User: The target is a HEPN domain-containing protein from Anaerolineae.

Target sequence: MKESSLLDRIRLELDQAHLYRTRGKEGRARVCARRAAGWAVAVFRQERSGAETHPNAYHQLRWFRKLEDMPIELRKAANRLTTHVTPSHDLPYHEDPLEDAEMIVHALLNELKCG

Starting minibinder: MPMTVRERLRQVLARTTDPMVRAFIIQLLVSGDLDSDEDLREFVRESAKHYPPEEKALLEEVLA

Predicted structure:
């Protein structure tokens, strides 16, 4: 998948996350948010190390949260996005998964622009 | 009894090598964010609209 196509996918997933939130569909919103962040990590990873693009957001975010040279807040956001919901379908934290995903996306896409 | 959406997702996953479709399905089966049949069905229906025709057809097999 071309980089420009991945950027379109990131925008699509974030737009869908916000739409689902507006409809009160928080689970769907979080899935979309995780996918957007996963794609941003995939693009970042490909540019940094030449690794092939992998569409699995869990794979990408689990790799990303281990990077010691990344800001701790981005690594915490990636950890939250990959945390399983409780049996009652609640998140075990209060931070907003859409804000977490946007923080990762914006940070990583700015890194690519600046080189 | 009709198959659940989760069972249909597993069937499609077993038949395809398309990495985009596989990643989409795996995320739904693993995530835990969507566990009701109706939420999964509606999510798949809406998501499929954004896939190329061949991938869209695979995802639409999930929908009853």
């Amino acid at each position: 998948m071309k980089e420009s196509s991945l950027l379109d996918r990131i925008r699509l997933e974030l737009d869908q996350a916000h739409l689902y939130r507006t409809r009160g569909k928080e689970g769907r919103a979080r899935v979309c948010a995780r996918r957007a962040a996963g794609w941003a990590v995939a693009v970042f990873r490909q540019e940094r190390s030449g690794a092939e693009t992998h569409p699995n957001a869990y794979h990408q975010l689990r790799w990303f949260r281990k990077l010691e040279d990344m800001p701790i807040e981005l690594r915490k956001a990636a950890n939250r996005l990959t945390t399983h919901v409780t049996p009652s379908h609640d998140l075990p934290y209060h931070e907003d998964p859409l804000e977490d995903a946007e923080m990762i996306v914006h940070a990583l896409l700015n890194e690519l622009k600046c080189g | 009894m009709p198959m659940t959406v989760r069972e249909r997702l597993r069937q499609v996953l077993a038949r395809t090598t398309d990495p985009m479709v596989r990643a989409f399905i795996i995320q739904l089966l693993v995530s835990g964010d969507l566990d009701s049949d109706e939420d999964l069905r509606e999510f798949v229906r809406e998501s499929a609209k954004h896939y190329p025709p061949e991938e869209k057809a695979l995802l639409e097999e999930v929908l009853a």

Reply: All structures and binding effects here are computed estimates that experiments would have to confirm.

User: In the first round, is L34->H bad news for binding?

Reply: Yes, it is predicted to be very bad news. The binder's loop residue L34 rests against target G27, R28 and V31, whereas histidine only grazes the surface. A polar ring probably suits this spot poorly.

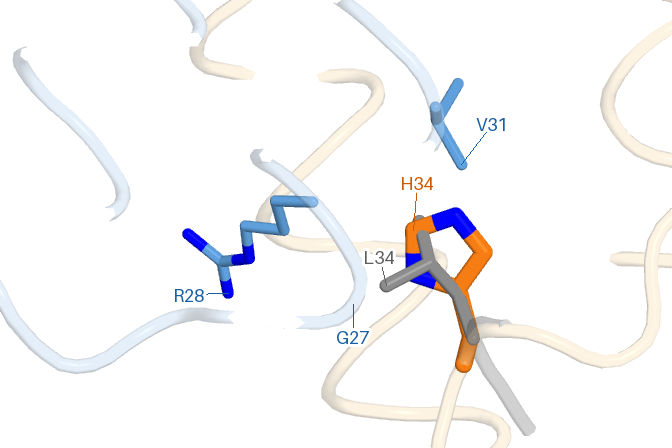
L34->H beside target G27, R28 and V31, with the old side chain gray, the new one orange and target residues blue. Throughout, dashed lines are the polar contacts of just the one model drawn; a bond that most other predictions lack is treated as absent in the text.

User: Predict how A23->L affects complex formation.

Reply: Complex formation is predicted to be disfavoured. In the binder's second helix, A23 touches target P55, and leucine also reaches W39 and N56. Binder S31 loses target Y58, so the extra bulk may disturb the fit.

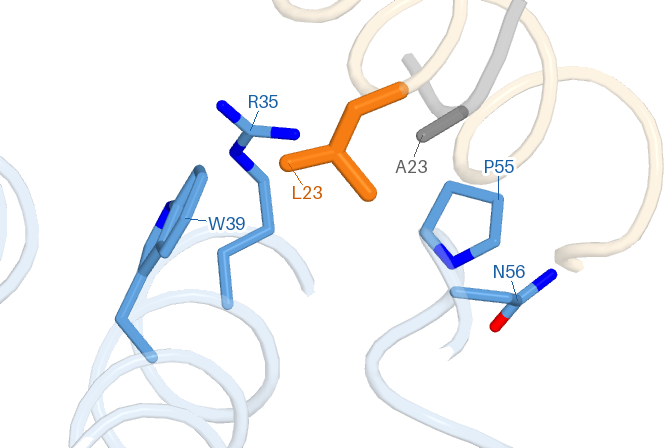
A23->L with target R35, W39, P55 and N56.

User: Is the V30->I variant a stronger binder than the parent sequence?

Reply: No, it is predicted to be equivalent. Both residues, in the second helix, lie against target Y58 and hydrogen-bond to H84 through the backbone. The added carbon seems merely tolerated.

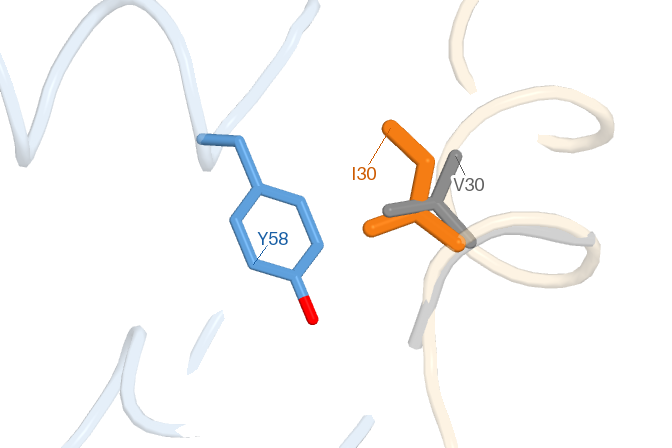
V30->I with target Y58.

User: If built, would L34->V beat the parent sequence?

Reply: Most likely yes, by a large predicted margin, and it becomes the parent sequence. Valine keeps target G27 and R28 but gives up V31. The contacts don't explain the gain, though a compact nonpolar side chain may seat the loop better.

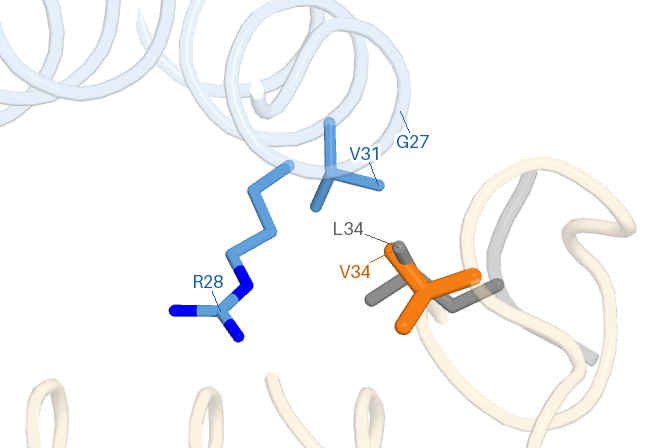
L34->V with target G27, R28 and V31.

User: Choose a label for Q27->D + E42->G: beneficial, detrimental or neutral.

Reply: Beneficial, in the prediction, and both edits carry forward. In the second helix, Q27 lies against target V31, R34, R35 and Y58; aspartate instead forms a salt bridge with R34. Glycine removes the third helix's E42 bridge to target R28, while binder D39 gains a backbone hydrogen bond there. An acid plausibly suits the arginines near binder position 27, but neither edit is tested alone.

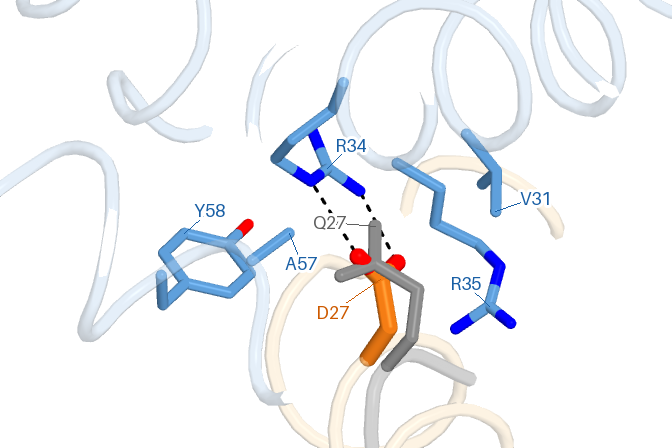
Q27->D with target V31, R34, R35 and Y58.

User: Is A23->V + D27->E bad news for binding?

Reply: No, it is predicted to be neither good nor bad, so the parent sequence stays. Valine keeps target P55 and adds N56. Glutamate moves the salt bridge from target R34 to R35 and hydrogen-bonds to the A57 backbone. Either arginine may serve as a partner.

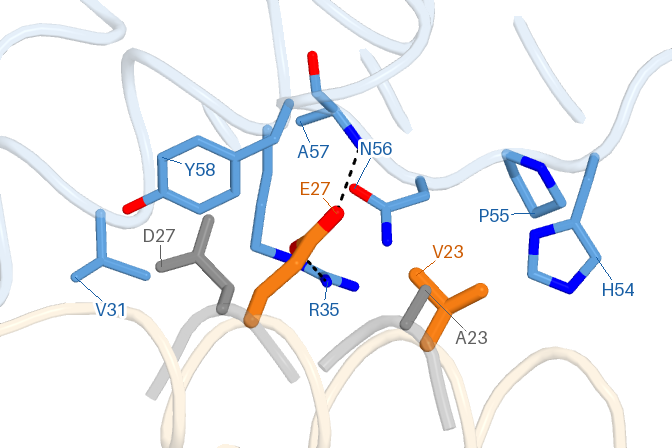
A23->V + D27->E with target R35, P55, N56, A57 and Y58.

User: What would I26->V + D27->I do to complex formation?

Reply: It is predicted to be strongly disfavoured, with no reliable binding arrangement to inspect. In the parent sequence, I26 of the second helix just brushes target N56, and D27 pairs with target R34. Losing that charge is a plausible cause, but the edits are not separated.

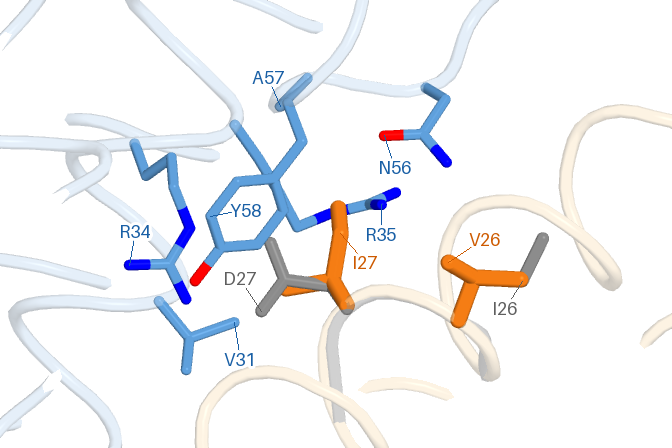
I26->V + D27->I laid onto the parent's pose, with target R34, R35, N56 and Y58.

User: Does E46->D + Y51->F make a stronger binder?

Reply: No, the two designs are predicted to be equivalent. The shorter acid in the third helix keeps target Y20 and R28 but loses R23. In the following loop, phenylalanine lacks the hydroxyl group and loses tyrosine's hydrogen bond to target R35. Both lost links may be dispensable, although binder D27 switching to R35 could compensate.

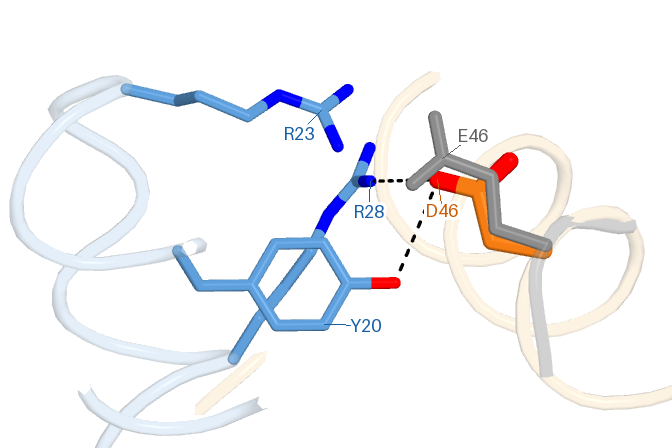
E46->D with target Y20, R23 and R28.

User: Would S31->E, once made, outperform the parent sequence?

Reply: Probably not; it is predicted to fall far short. The binder's loop serine hydrogen-bonds to target R34 and touches Y58. With glutamate, the binder docks differently, and this residue meets target K25, G27 and R28, forming a salt bridge with R28. The original site may lack room for a long side chain.

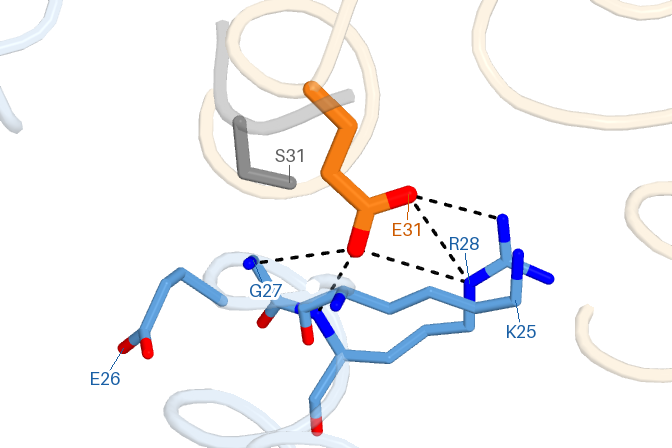
S31->E with target K25, G27 and R28, the old binder laid onto the new pose.

User: Is D27->E alone beneficial, detrimental or neutral?

Reply: Neutral, by prediction, so aspartate stays. Glutamate keeps the bridge to target R34 and adds contact with V31, R35 and Y58. Charge appears to matter more here than reach.

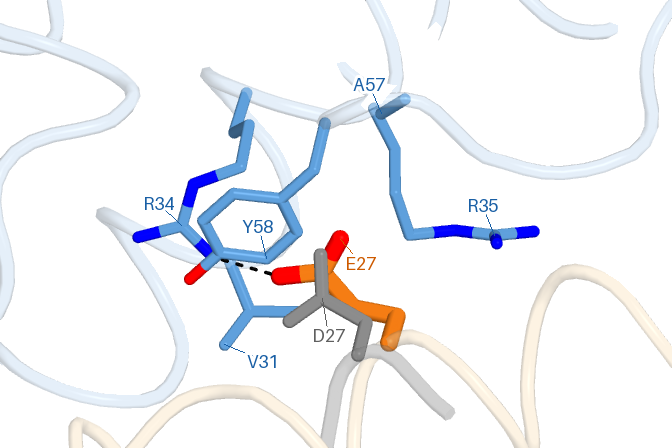
D27->E with target V31, R34, R35 and Y58.

User: Is L13->Y + S31->G bad news for binding?

Reply: No, it is predicted to be good news, and this becomes the parent sequence. Position 13, in the binder's first helix, makes no lasting target contact with either residue. Glycine gives up serine's bond to target R34, but its backbone hydrogen-bonds to Y58 and the V85 backbone. Binder D27 moves its salt bridge to target R35. Removing a side chain may let the loop approach more closely, though a contribution from Y13 cannot be excluded.

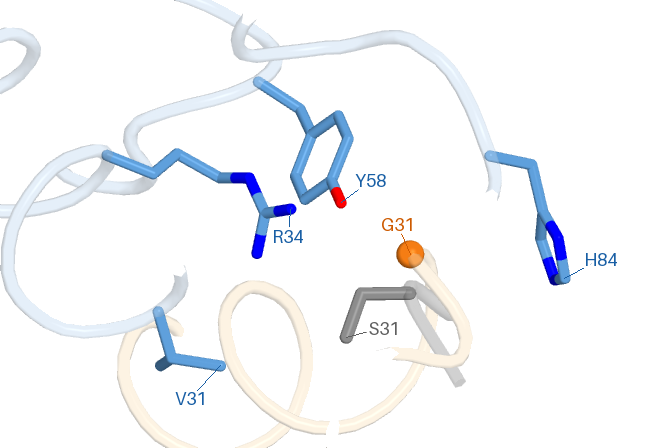
S31->G with target V31, R34, Y58 and H84.

User: Predict the effect of D33->L on complex formation.

Reply: It is predicted to be strongly disfavoured. The binder's loop residue D33 sits against target G27, R30 and V31 and forms salt bridges with R30 and R34. Leucine keeps the packing and adds V85, but loses both bridges. Nonpolar contact apparently cannot replace that charge pairing.

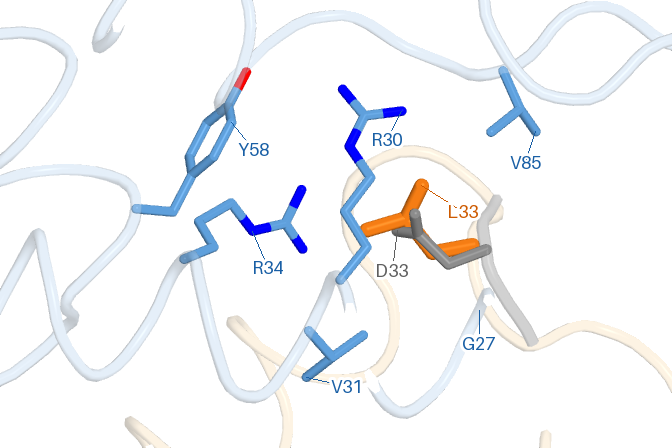
D33->L with target G27, R30, V31, R34 and V85.

User: Is V30->I + V34->A stronger than the parent sequence?

Reply: No, it is predicted to be much weaker. The binder shifts, its residue 30 moves from target Y58 to V85, and alanine loses valine's hold on target G27 and R28. Since V30->I was neutral in an earlier parent, alanine's small size is the likelier cause.

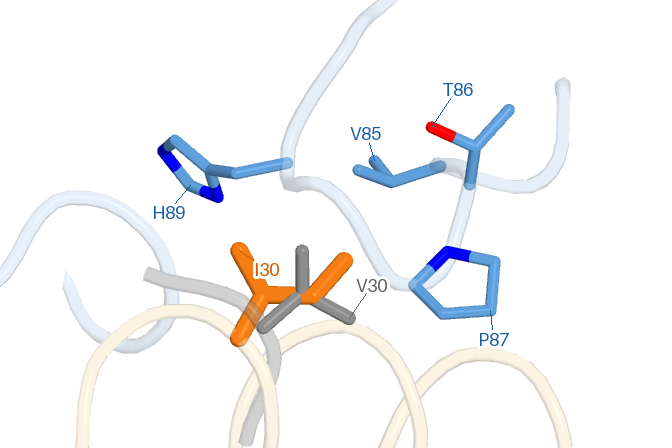
V30->I with target V85, T86, P87 and H89, the old binder laid onto the new pose.

User: If A23->E + G42->E were built, would it beat the parent sequence?

Reply: Probably not; the prediction puts it far behind. E23 keeps target P55 and N56 and adds a bridge to R35, while E42 restores the bridge to R28 that glycine lacks. Binder D27 returns from target R35 to R34, so the acids may compete, but the contacts don't clearly explain so large a loss.

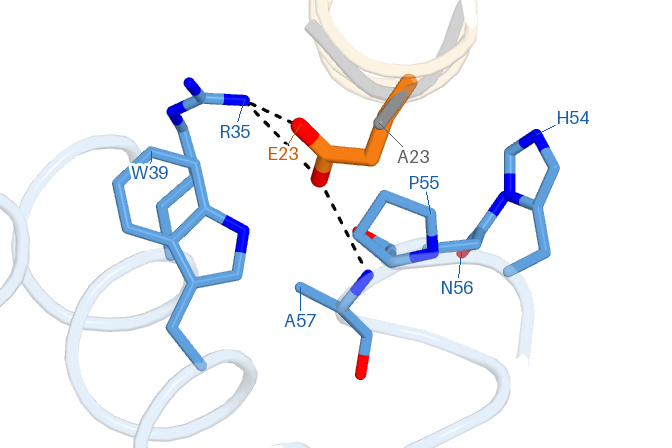
A23->E with target R35, P55, N56 and A57.

User: Which label fits G42->K + F43->Q: beneficial, detrimental or neutral?

Reply: Strongly detrimental, as predicted, and no dependable complex emerges. In the parent's third helix, G42 hardly reaches target R28, while F43 nestles against Y20, R28, V31 and C32. Glutamine removes that aromatic packing, and lysine brings positive charge near an arginine. Either could be responsible.

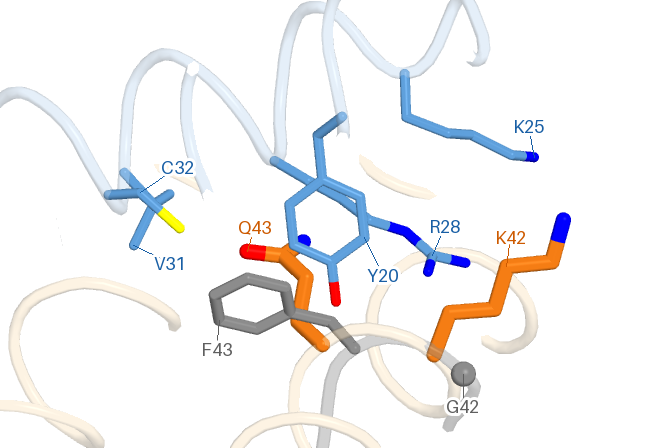
G42->K + F43->Q laid onto the parent's pose, with target Y20, R28, V31 and C32.

User: Is D33->W + G42->Q bad news for binding?

Reply: Yes, very bad news in the prediction. Tryptophan touches target R28 and V31 but loses aspartate's bridges to R30 and R34, and binder G31 loses both backbone bonds. Q42 gains a hydrogen bond to target R28. The loss echoes D33->L, though glutamine may share the blame.

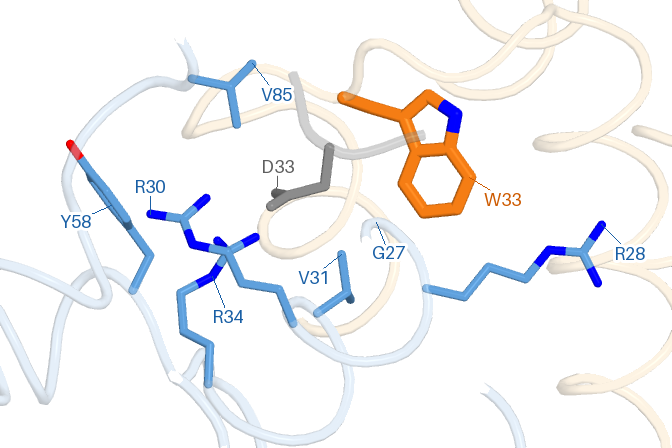
D33->W with target R28, R30, V31 and R34.

User: How would G31->T + D33->I affect complex formation?

Reply: It is predicted to be strongly disfavoured, with no trustworthy placement of the binder. Threonine adds a branched side chain where glycine bonds to target Y58 and V85, and isoleucine removes the charge facing target R30 and R34. Both could plausibly harm this loop.

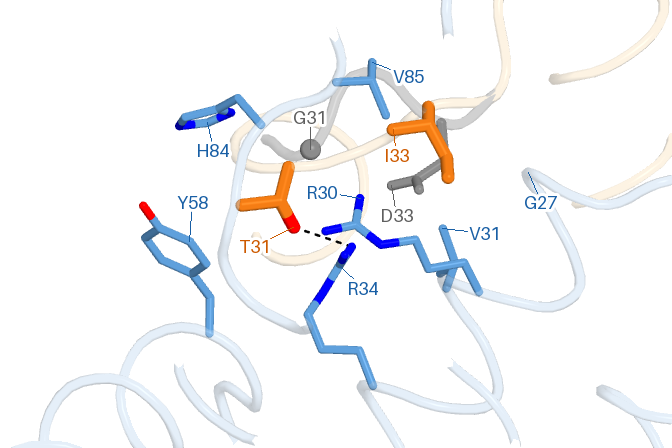
G31->T + D33->I with target R30, R34, Y58 and V85.

User: Is the I26->E variant a stronger binder?

Reply: No, it is predicted to be weaker. Isoleucine rests on target N56; glutamate hydrogen-bonds to it instead, and binder D27 loses its own contact with N56. The new bond may not repay the cost of drawing a charge away from water.

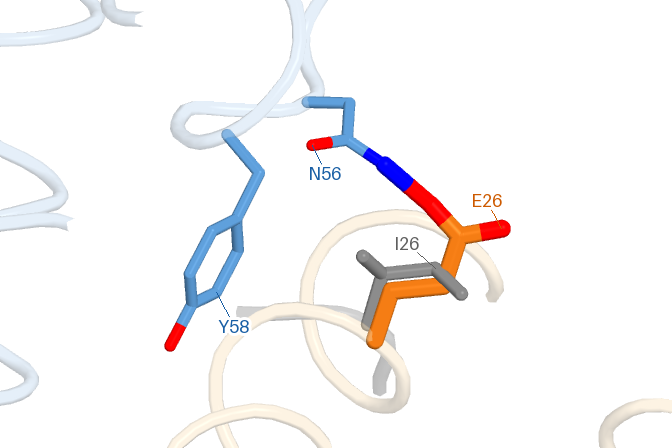
I26->E with target N56 and Y58.

User: Which design is best overall, and what does this target want?

Reply: The best carries L13->Y + Q27->D + S31->G + L34->V + E42->G. It is predicted to bind far better than the start, with a confidently modelled interface.

Final sequence: MPMTVRERLRQVYARTTDPMVRAFIIDLLVGGDVDSDEDLRGFVRESAKHYPPEEKALLEEVLA

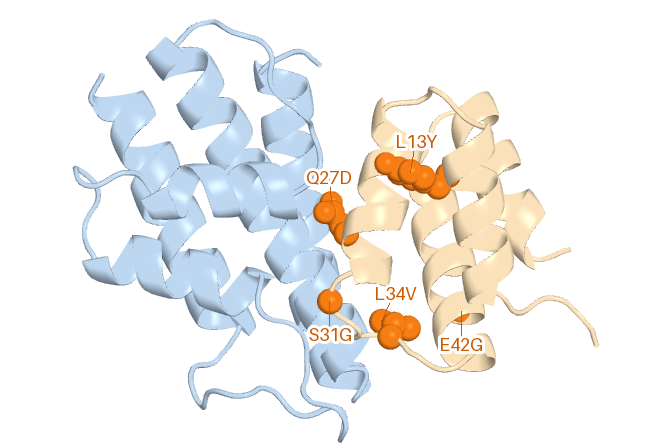
The final complex, with the target pale blue, the binder pale orange and side chains that differ from the start as orange spheres.

The predictions favour acids at two binder positions: aspartate at 33, facing target R30 and R34, and aspartate or glutamate at 27, near target R34 and R35. In the binder's loop they favour glycine at 31, whose backbone meets target Y58 and V85, and valine at 34, against target G27 and R28.

Around these, the favoured design keeps binder F43 on target Y20, V31 and C32, though its role is never isolated. It also keeps a small residue at 23 beside target P55, isoleucine at 26 against target N56, and valine at 30 on target Y58.

The predictions argue against nonpolar replacements for binder D33, histidine at 34, leucine at 23, and glutamate at 26 or 31. Paired edits also cast doubt on isoleucine at 27 and alanine at 34. Although this surface is rich in arginine, the predictions favour acids only at particular sites, and an added salt bridge can accompany a much poorer design.